The target was an Imm1 family immunity protein from Allokutzneria. Its site consisted largely of loops and strands, with aromatic and acidic side chains on offer, and included the end of the chain.

Target sequence: MIVVTALMLNKPYFADSLDEAEALIDDVLSGNYWQNMTKLYMADRRAVDGFYPEHQFGLGTDRYGRFAAAHYVTDSGDGMVRQSLNPAPPADAPRIICDAESEIFFPASAVISHAAAKEAAMEYCRTGALPTNLIWQPCYWC

Starting minibinder, 72 residues: MSEIEEAMESIIEEIKEYMPEFGKEGMIRKLNRLLRRYRRAREAGDKDRVEIVESYILRKIKYYKKRLEESQ

Structure prediction before any mutation:
């Protein structure tokens, strides 16, 4: 059984199916939660009460939901934090918040299409692994 | 244990004790993850990564000290 926990502006939302996860992701991508990066956790149970899987997918948007940026971290392996890489980013890429608390924004080179971000987020929800439809670059802020 | 690690662990304990229950667990997990990355970078001798992660730890300490004062 797949359970997705989404921290949307630090409030937990839960999906007990991929259809429910898709609805949450669509809501995020519409720009309703642009003020901070949304964190997704895929597991066999809700990520609460001290349980969190070793991996996390991050999804940021501009306020109008036209563009997105992706973030992936896992505690296994080399410990590298990753963010999306667009080899041809928009010249006027919007500022997408990566961490509102520290006032950190994704670089313009991380800005990807809404559709590419959705595909990546849905793959994470199915697998818990680094999505394969994106090119990735290091993210050093953690 | 370094001074910065002690400061971060102190902030984590204050969050556990003084901050409202909603969102607290997510805050704590994020800070613990940052500490683990700091320790891994130190163990690996990766000086550039240590410097980067340390700067983020300092930003988080500053942010949560302010949040804790406001919750008092």
């Amino acid at each position: 059984m797949i359970v997705v926990t989404a921290l949307m502006l630090n409030k937990p939302y839960f999906a007990d199916s991929l259809d429910e996860a898709e609805a949450l992701i669509d809501d995020v991508l519409s720009g309703n939660y642009w003020q901070n990066m949304t964190k997704l956790y895929m597991a066999d149970r809700r990520a609460v009460d001290g349980f969190y899987p070793e991996h996390q997918f991050g999804l940021g948007t501009d306020r109008y939901g036209r563009f997105a940026a992706a973030h992936y971290v896992t505690d296994s392996g080399d410990g590298m934090v990753r963010q999306s890489l667009n080899p041809a980013p928009p010249a006027d890429a919007p500022r997408i918040i990566c961490d509102a608390e520290s006032e950190i924004f994704f670089p313009a080179s991380a800005v990807i299409s809404h559709a590419a971000a959705k595909e990546a987020a849905m793959e994470y929800c199915r697998t818990g692994a680094l999505p394969t439809n994106l090119i990735w670059q290091p993210c050093y802020w953690c | 244990m370094s001074e910065i690690e002690e400061a971060m662990e102190s902030i984590i304990e204050e969050i556990k004790e003084y901050m409202p229950e909603f969102g607290k667990e997510g805050m704590i997990r994020k800070l613990n993850r940052l500490l683990r990355r700091y320790r891994r970078a130190r163990e690996a001798g990766d000086k550039d990564r240590v410097e980067i992660v340390e700067s983020y730890i300092l930003r988080k300490i500053k942010y949560y000290k302010k949040r804790l004062e406001e919750s008092q």

At the start, binder helix 2 presented R33 and R36 to target D75, while helix 3 presented K60 to target D99 and E101. Every structure and binding effect described here was predicted by computation, not measured. Each design was made from, and compared with, the best one so far, called the parent.

The first design, R37->D + R49->T, was predicted to be deleterious. Binder R37 had rested against target V81 and C142, whereas R49 had no lasting contact. The variant could not be placed reliably, so its contacts were unknown, although an acid near target D75 may have been unfavorable. Both edits were dropped.

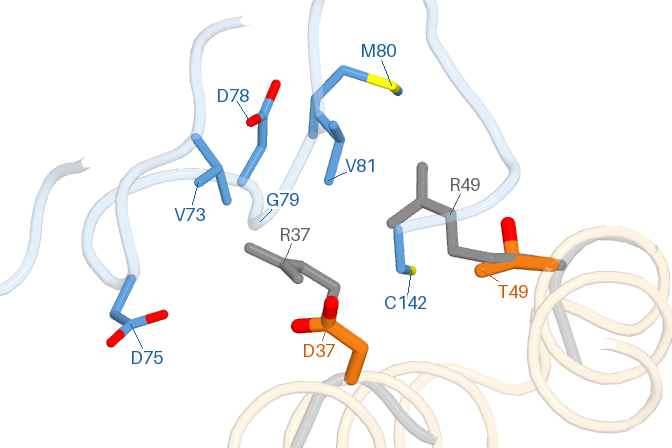
R37->D + R49->T is overlaid on the parent's pose near target D75, V81 and C142, with old side chains gray, new ones orange and target residues blue. Here and below, any dashes link polar atoms that lie close in one sampled model; a bond that most other predictions lack is treated as absent in the text.

With N32->G + R36->Q, the design was far more likely to bind, by the model, and became the parent. Binder R36 gave up its salt bridge to target D75, and neither new helix 2 residue held a steady contact. The binder shifted, bringing its M27 to target E101, K30 to target D99 and R37 to target D75. The gain may have come from this repositioning, but neither edit could be credited alone.

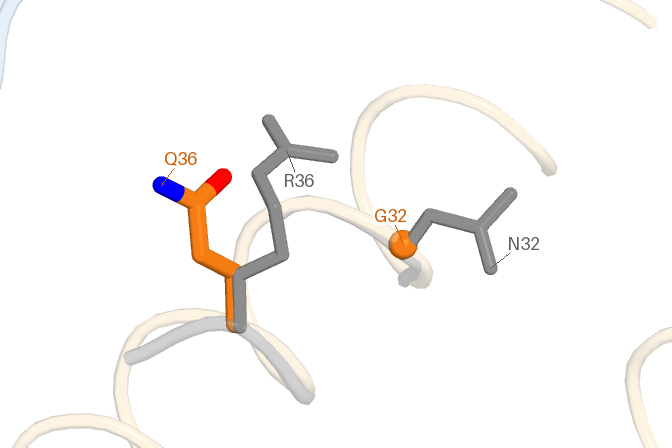
N32->G + R36->Q is shown with the earlier binder laid onto the new pose.

R33->W + R59->Y gave a better predicted binder and was carried forward. Binder R33 had bonded to target D75 and the backbone of P53 and E54; the tryptophan instead lay against target Y52, Q56, V73 and C142. On helix 3, position 59 moved from target Y140 to W141. Rings plausibly suited these aromatic surroundings, though the two contributions were not separated.

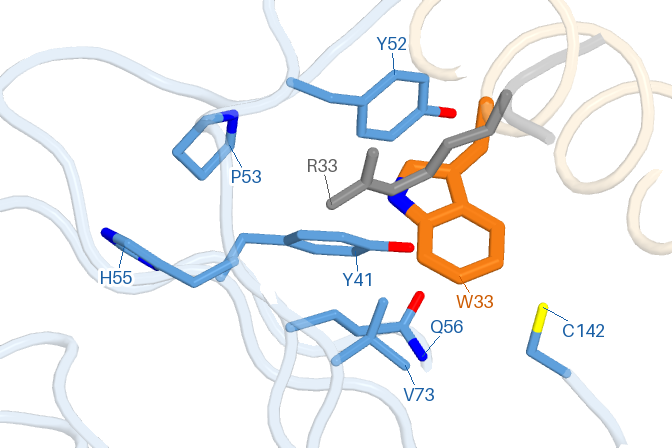
R33->W is shown among target Y41, Y52, Q56, V73 and C142.

L34->A + K60->R was predicted to be strongly deleterious and was discarded. Binder L34 had only grazed target C142, and alanine lost that contact. Arginine at 60 kept the salt bridge to target D99 and met W141, but lost the hydrogen bond to S102. Binder K30 also let go of the target C142 backbone. These modest changes did not fully explain so large a drop.

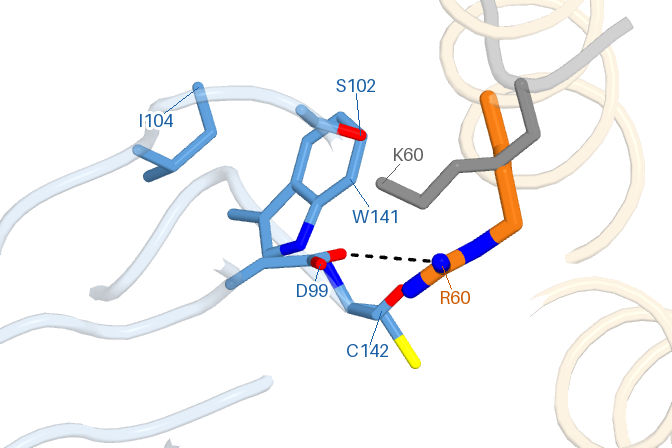
K60->R is shown beside target D99, S102, W141 and C142.

At the same positions, L34->T + K60->H made a much poorer predicted binder. Threonine still brushed target C142, but histidine settled against target W141 without lysine's bonds to D99, S102 and C142. Being shorter and mostly uncharged, histidine was probably a weak partner for this acidic patch. The parent stayed.

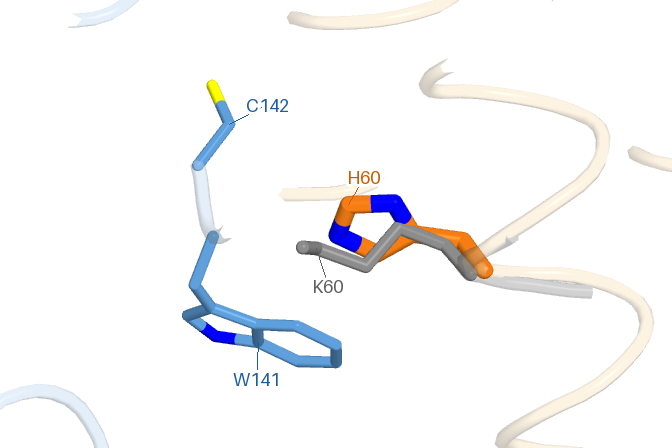
K60->H is shown near target W141 and C142, with the parent laid onto the new pose.

The model judged K30->R + R37->H less likely to bind, and it was not kept. In a shifted pose, binder R30 retained the hydrogen bond to the target C142 backbone but came close to the positive target K39. Binder H37 offered target D75 a hydrogen bond in place of a salt bridge. Either added repulsion or weaker attraction could have been responsible.

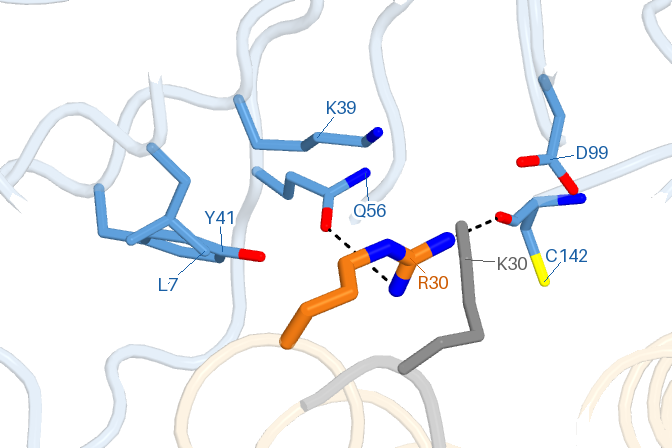
K30->R is shown with target K39, Y41, D99 and C142.

M27->Y + R37->K left the design far less likely to bind, by the model, and was dropped. Binder M27 had packed against target E101, while tyrosine only skimmed it and N10. Lysine at 37 lost the salt bridge to target D75 and scarcely reached V73 and T74 as the pose moved. Keeping the charge was thus no guarantee of keeping the contact.

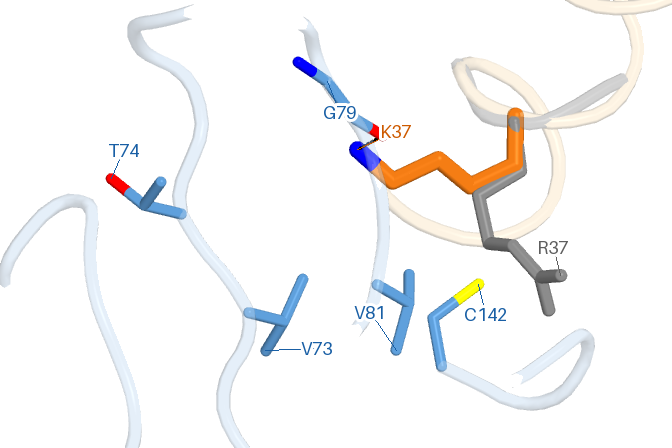
R37->K is shown near target V73, T74 and V81, with the parent laid onto the new pose.

For R37->N + Y59->W, the prediction was strongly deleterious, so the parent remained. The short, neutral asparagine lost target V73 and D75, making only glancing contact with V81 and W141. Tryptophan at 59 left target W141 and just reached S102. Both helices gave up contacts in the shifted pose, which probably contributed.

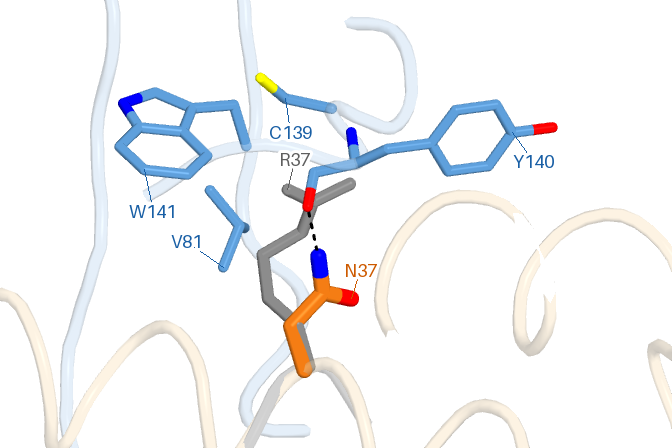
R37->N is shown near target V81, Y140 and W141, with the parent laid onto the new pose.

The single edit R29->F was predicted to be beneficial and entered the parent. Arginine on helix 2 had lain against target L7 and P12, whereas phenylalanine nestled among target Y41, A47, V48 and Y52. A nonpolar ring likely suited this patch because it could be buried without stripping water from a charge. The pose also shifted, letting binder G26 and K30 hydrogen-bond to target N10.

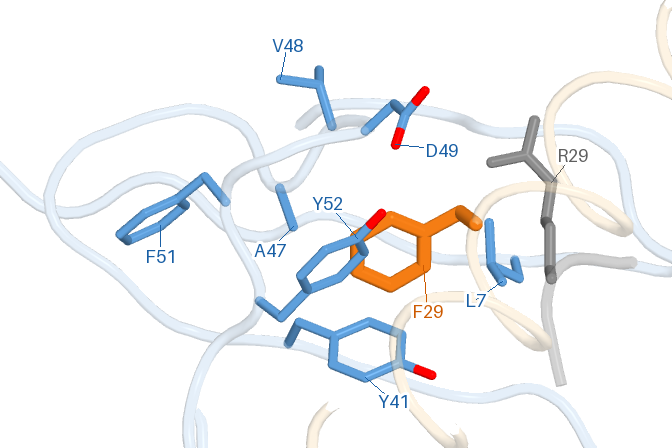
R29->F is shown among target L7, Y41, A47, V48 and Y52.

G32->Y + K60->Y produced a poorer predicted binder and was set aside. Binder Y32 packed against target Y52, which glycine had hardly touched. Binder Y60 hydrogen-bonded to target D99 and leaned on E101, replacing lysine's salt bridges to both. The extra packing may not have repaid the loss of charge pairing.

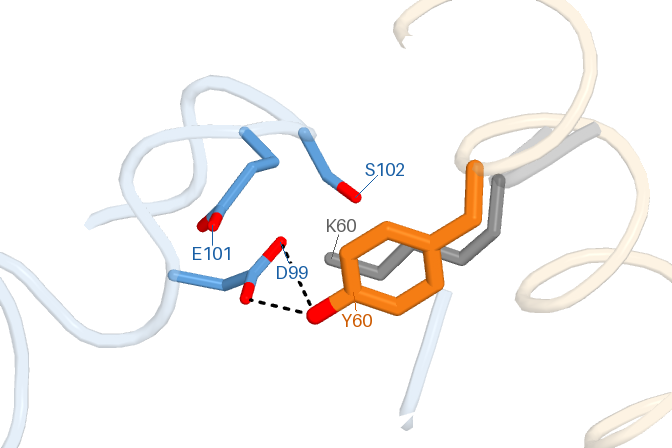
K60->Y is shown beside target D99, E101 and S102.

F29->I + Y56->Q was predicted to be neutral, leaving the parent in place. Isoleucine kept target A47 and Y52, trading Y41 and V48 for L7. Glutamine on helix 3 still lay against target W141 and C142, but of tyrosine's hydrogen bonds to the target backbone it kept only that to C142. This suggested that position 29 could use a nonpolar side chain without a ring.

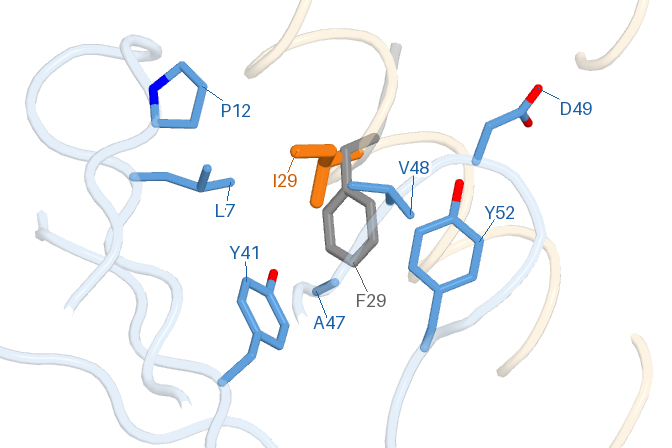
F29->I is shown among target L7, Y41, A47 and Y52.

The design with I28->Q + R37->K was less likely to bind, by the model, and was not adopted. Binder position 28 had no stable target contact before or after. Lysine at 37 preserved the salt bridge to target D75 this time, but lost arginine's packing against V73 and C142. That loss may have mattered, as may removing a nonpolar side chain from the binder's own fold.

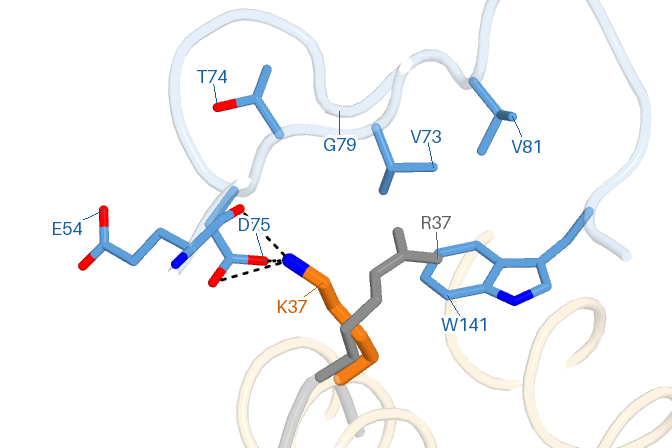
R37->K is shown with target E54, V73, D75 and W141.

Y56->T + Y59->F was about as likely to bind as the parent, by the model, and did not replace it. Threonine lost the hydrogen bonds to the target backbone yet still touched target W141 and C142, while position 59 moved from target S102 to W141. Neither tyrosine's hydroxyl appeared essential.

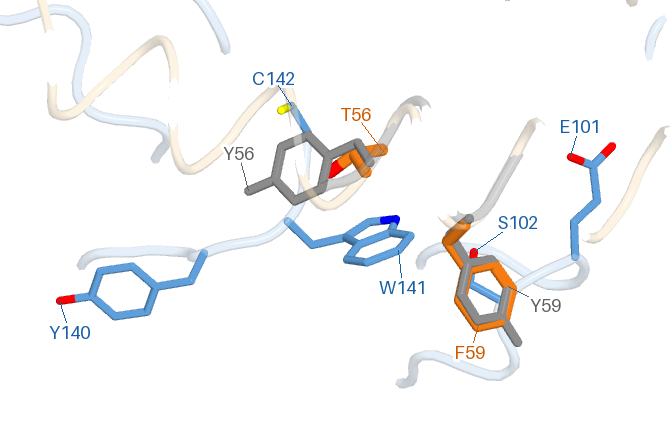
Y56->T + Y59->F is shown near target S102, Y140, W141 and C142.

A much poorer predicted binder came from R37->D + Y63->F, which was discarded. Binder position 63 rested on target E101 with either ring. Aspartate at 37, however, lost target V73 and the salt bridge to D75, and merely grazed C142. Charge reversal beside an acid was the likelier cause, although it was not tested alone.

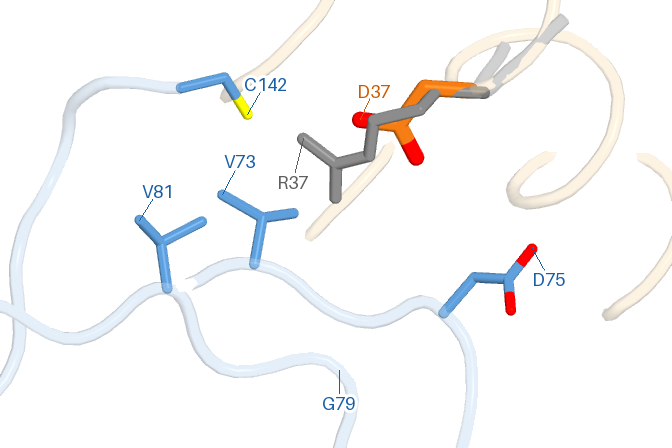
R37->D is shown with target V73, D75, V81 and C142.

On its own, Y56->W was predicted to be neutral, and the parent kept its tyrosine. Tryptophan packed against target W141 without the hydrogen bonds to the backbone of target Y140, W141 and C142. Every residue tried at binder position 56 touched target W141, so those bonds seemed dispensable while some packing remained.

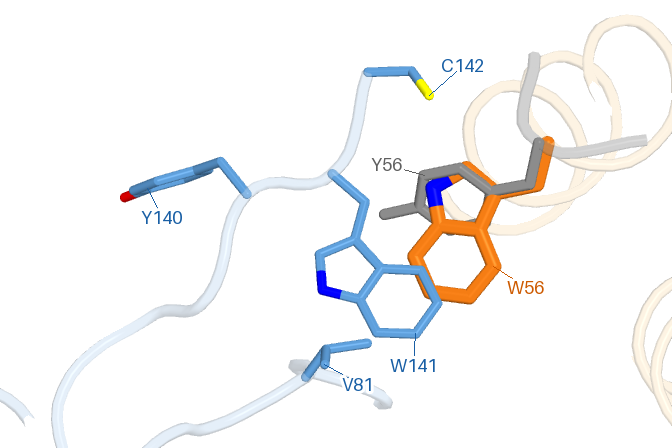
Y56->W is shown beside target V81, Y140, W141 and C142.

R40->K + I52->K was predicted to be beneficial and was kept. Binder R40 had formed salt bridges with target E54 and D75 and hydrogen bonds to the backbone of Y52 and P53; lysine simply rested against D75. Binder position 52, previously out of contact, now brushed target W141, and binder W33 and L34 also gained packing on that ring. This may have outweighed the lost polar bonds, but the edited residues' own contacts did not explain the gain.

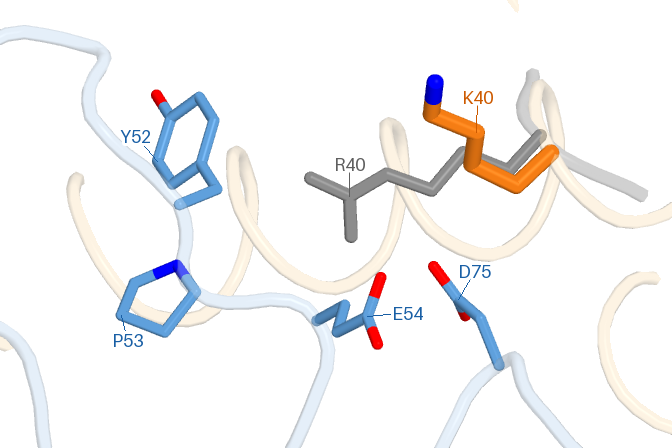
R40->K is shown near target Y52, P53, E54 and D75.

That design was the best overall, a far better predicted binder than the start, with a confidently modelled interface. It carried R29->F + N32->G + R33->W + R36->Q + R40->K + I52->K + R59->Y.

Final sequence: MSEIEEAMESIIEEIKEYMPEFGKEGMIFKLGWLLQRYRKAREAGDKDRVEKVESYILYKIKYYKKRLEESQ

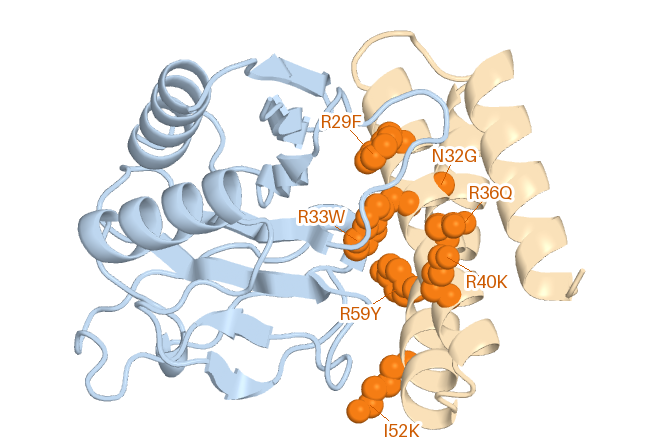
The final complex is shown with the target pale blue, the binder pale orange and side chains that differ from the start as orange spheres.

For this target, the predictions favored nonpolar side chains on binder helix 2, with F or I at 29 and W at 33 covering the patch around target Y52. They favored arginine at binder 37, beside target D75, and lysine at binder 60, between target D99 and E101. Every design replacing either was a poorer predicted binder, even with the charge conserved, although each carried a second edit. Binder K30 and R49 supplied further salt bridges, and binder L34, V53 and Y56 helped surround target W141, with position 56 accepting quite varied side chains. In the binder, G32 with Q36, W33 with Y59, and K40 with K52 were supported only as pairs. The changes to avoid, by the model, were above all an acidic or short neutral residue at binder 37 and loss of the lysine at 60, with caution also due for shrinking binder L34 or placing arginine at 30 near target K39.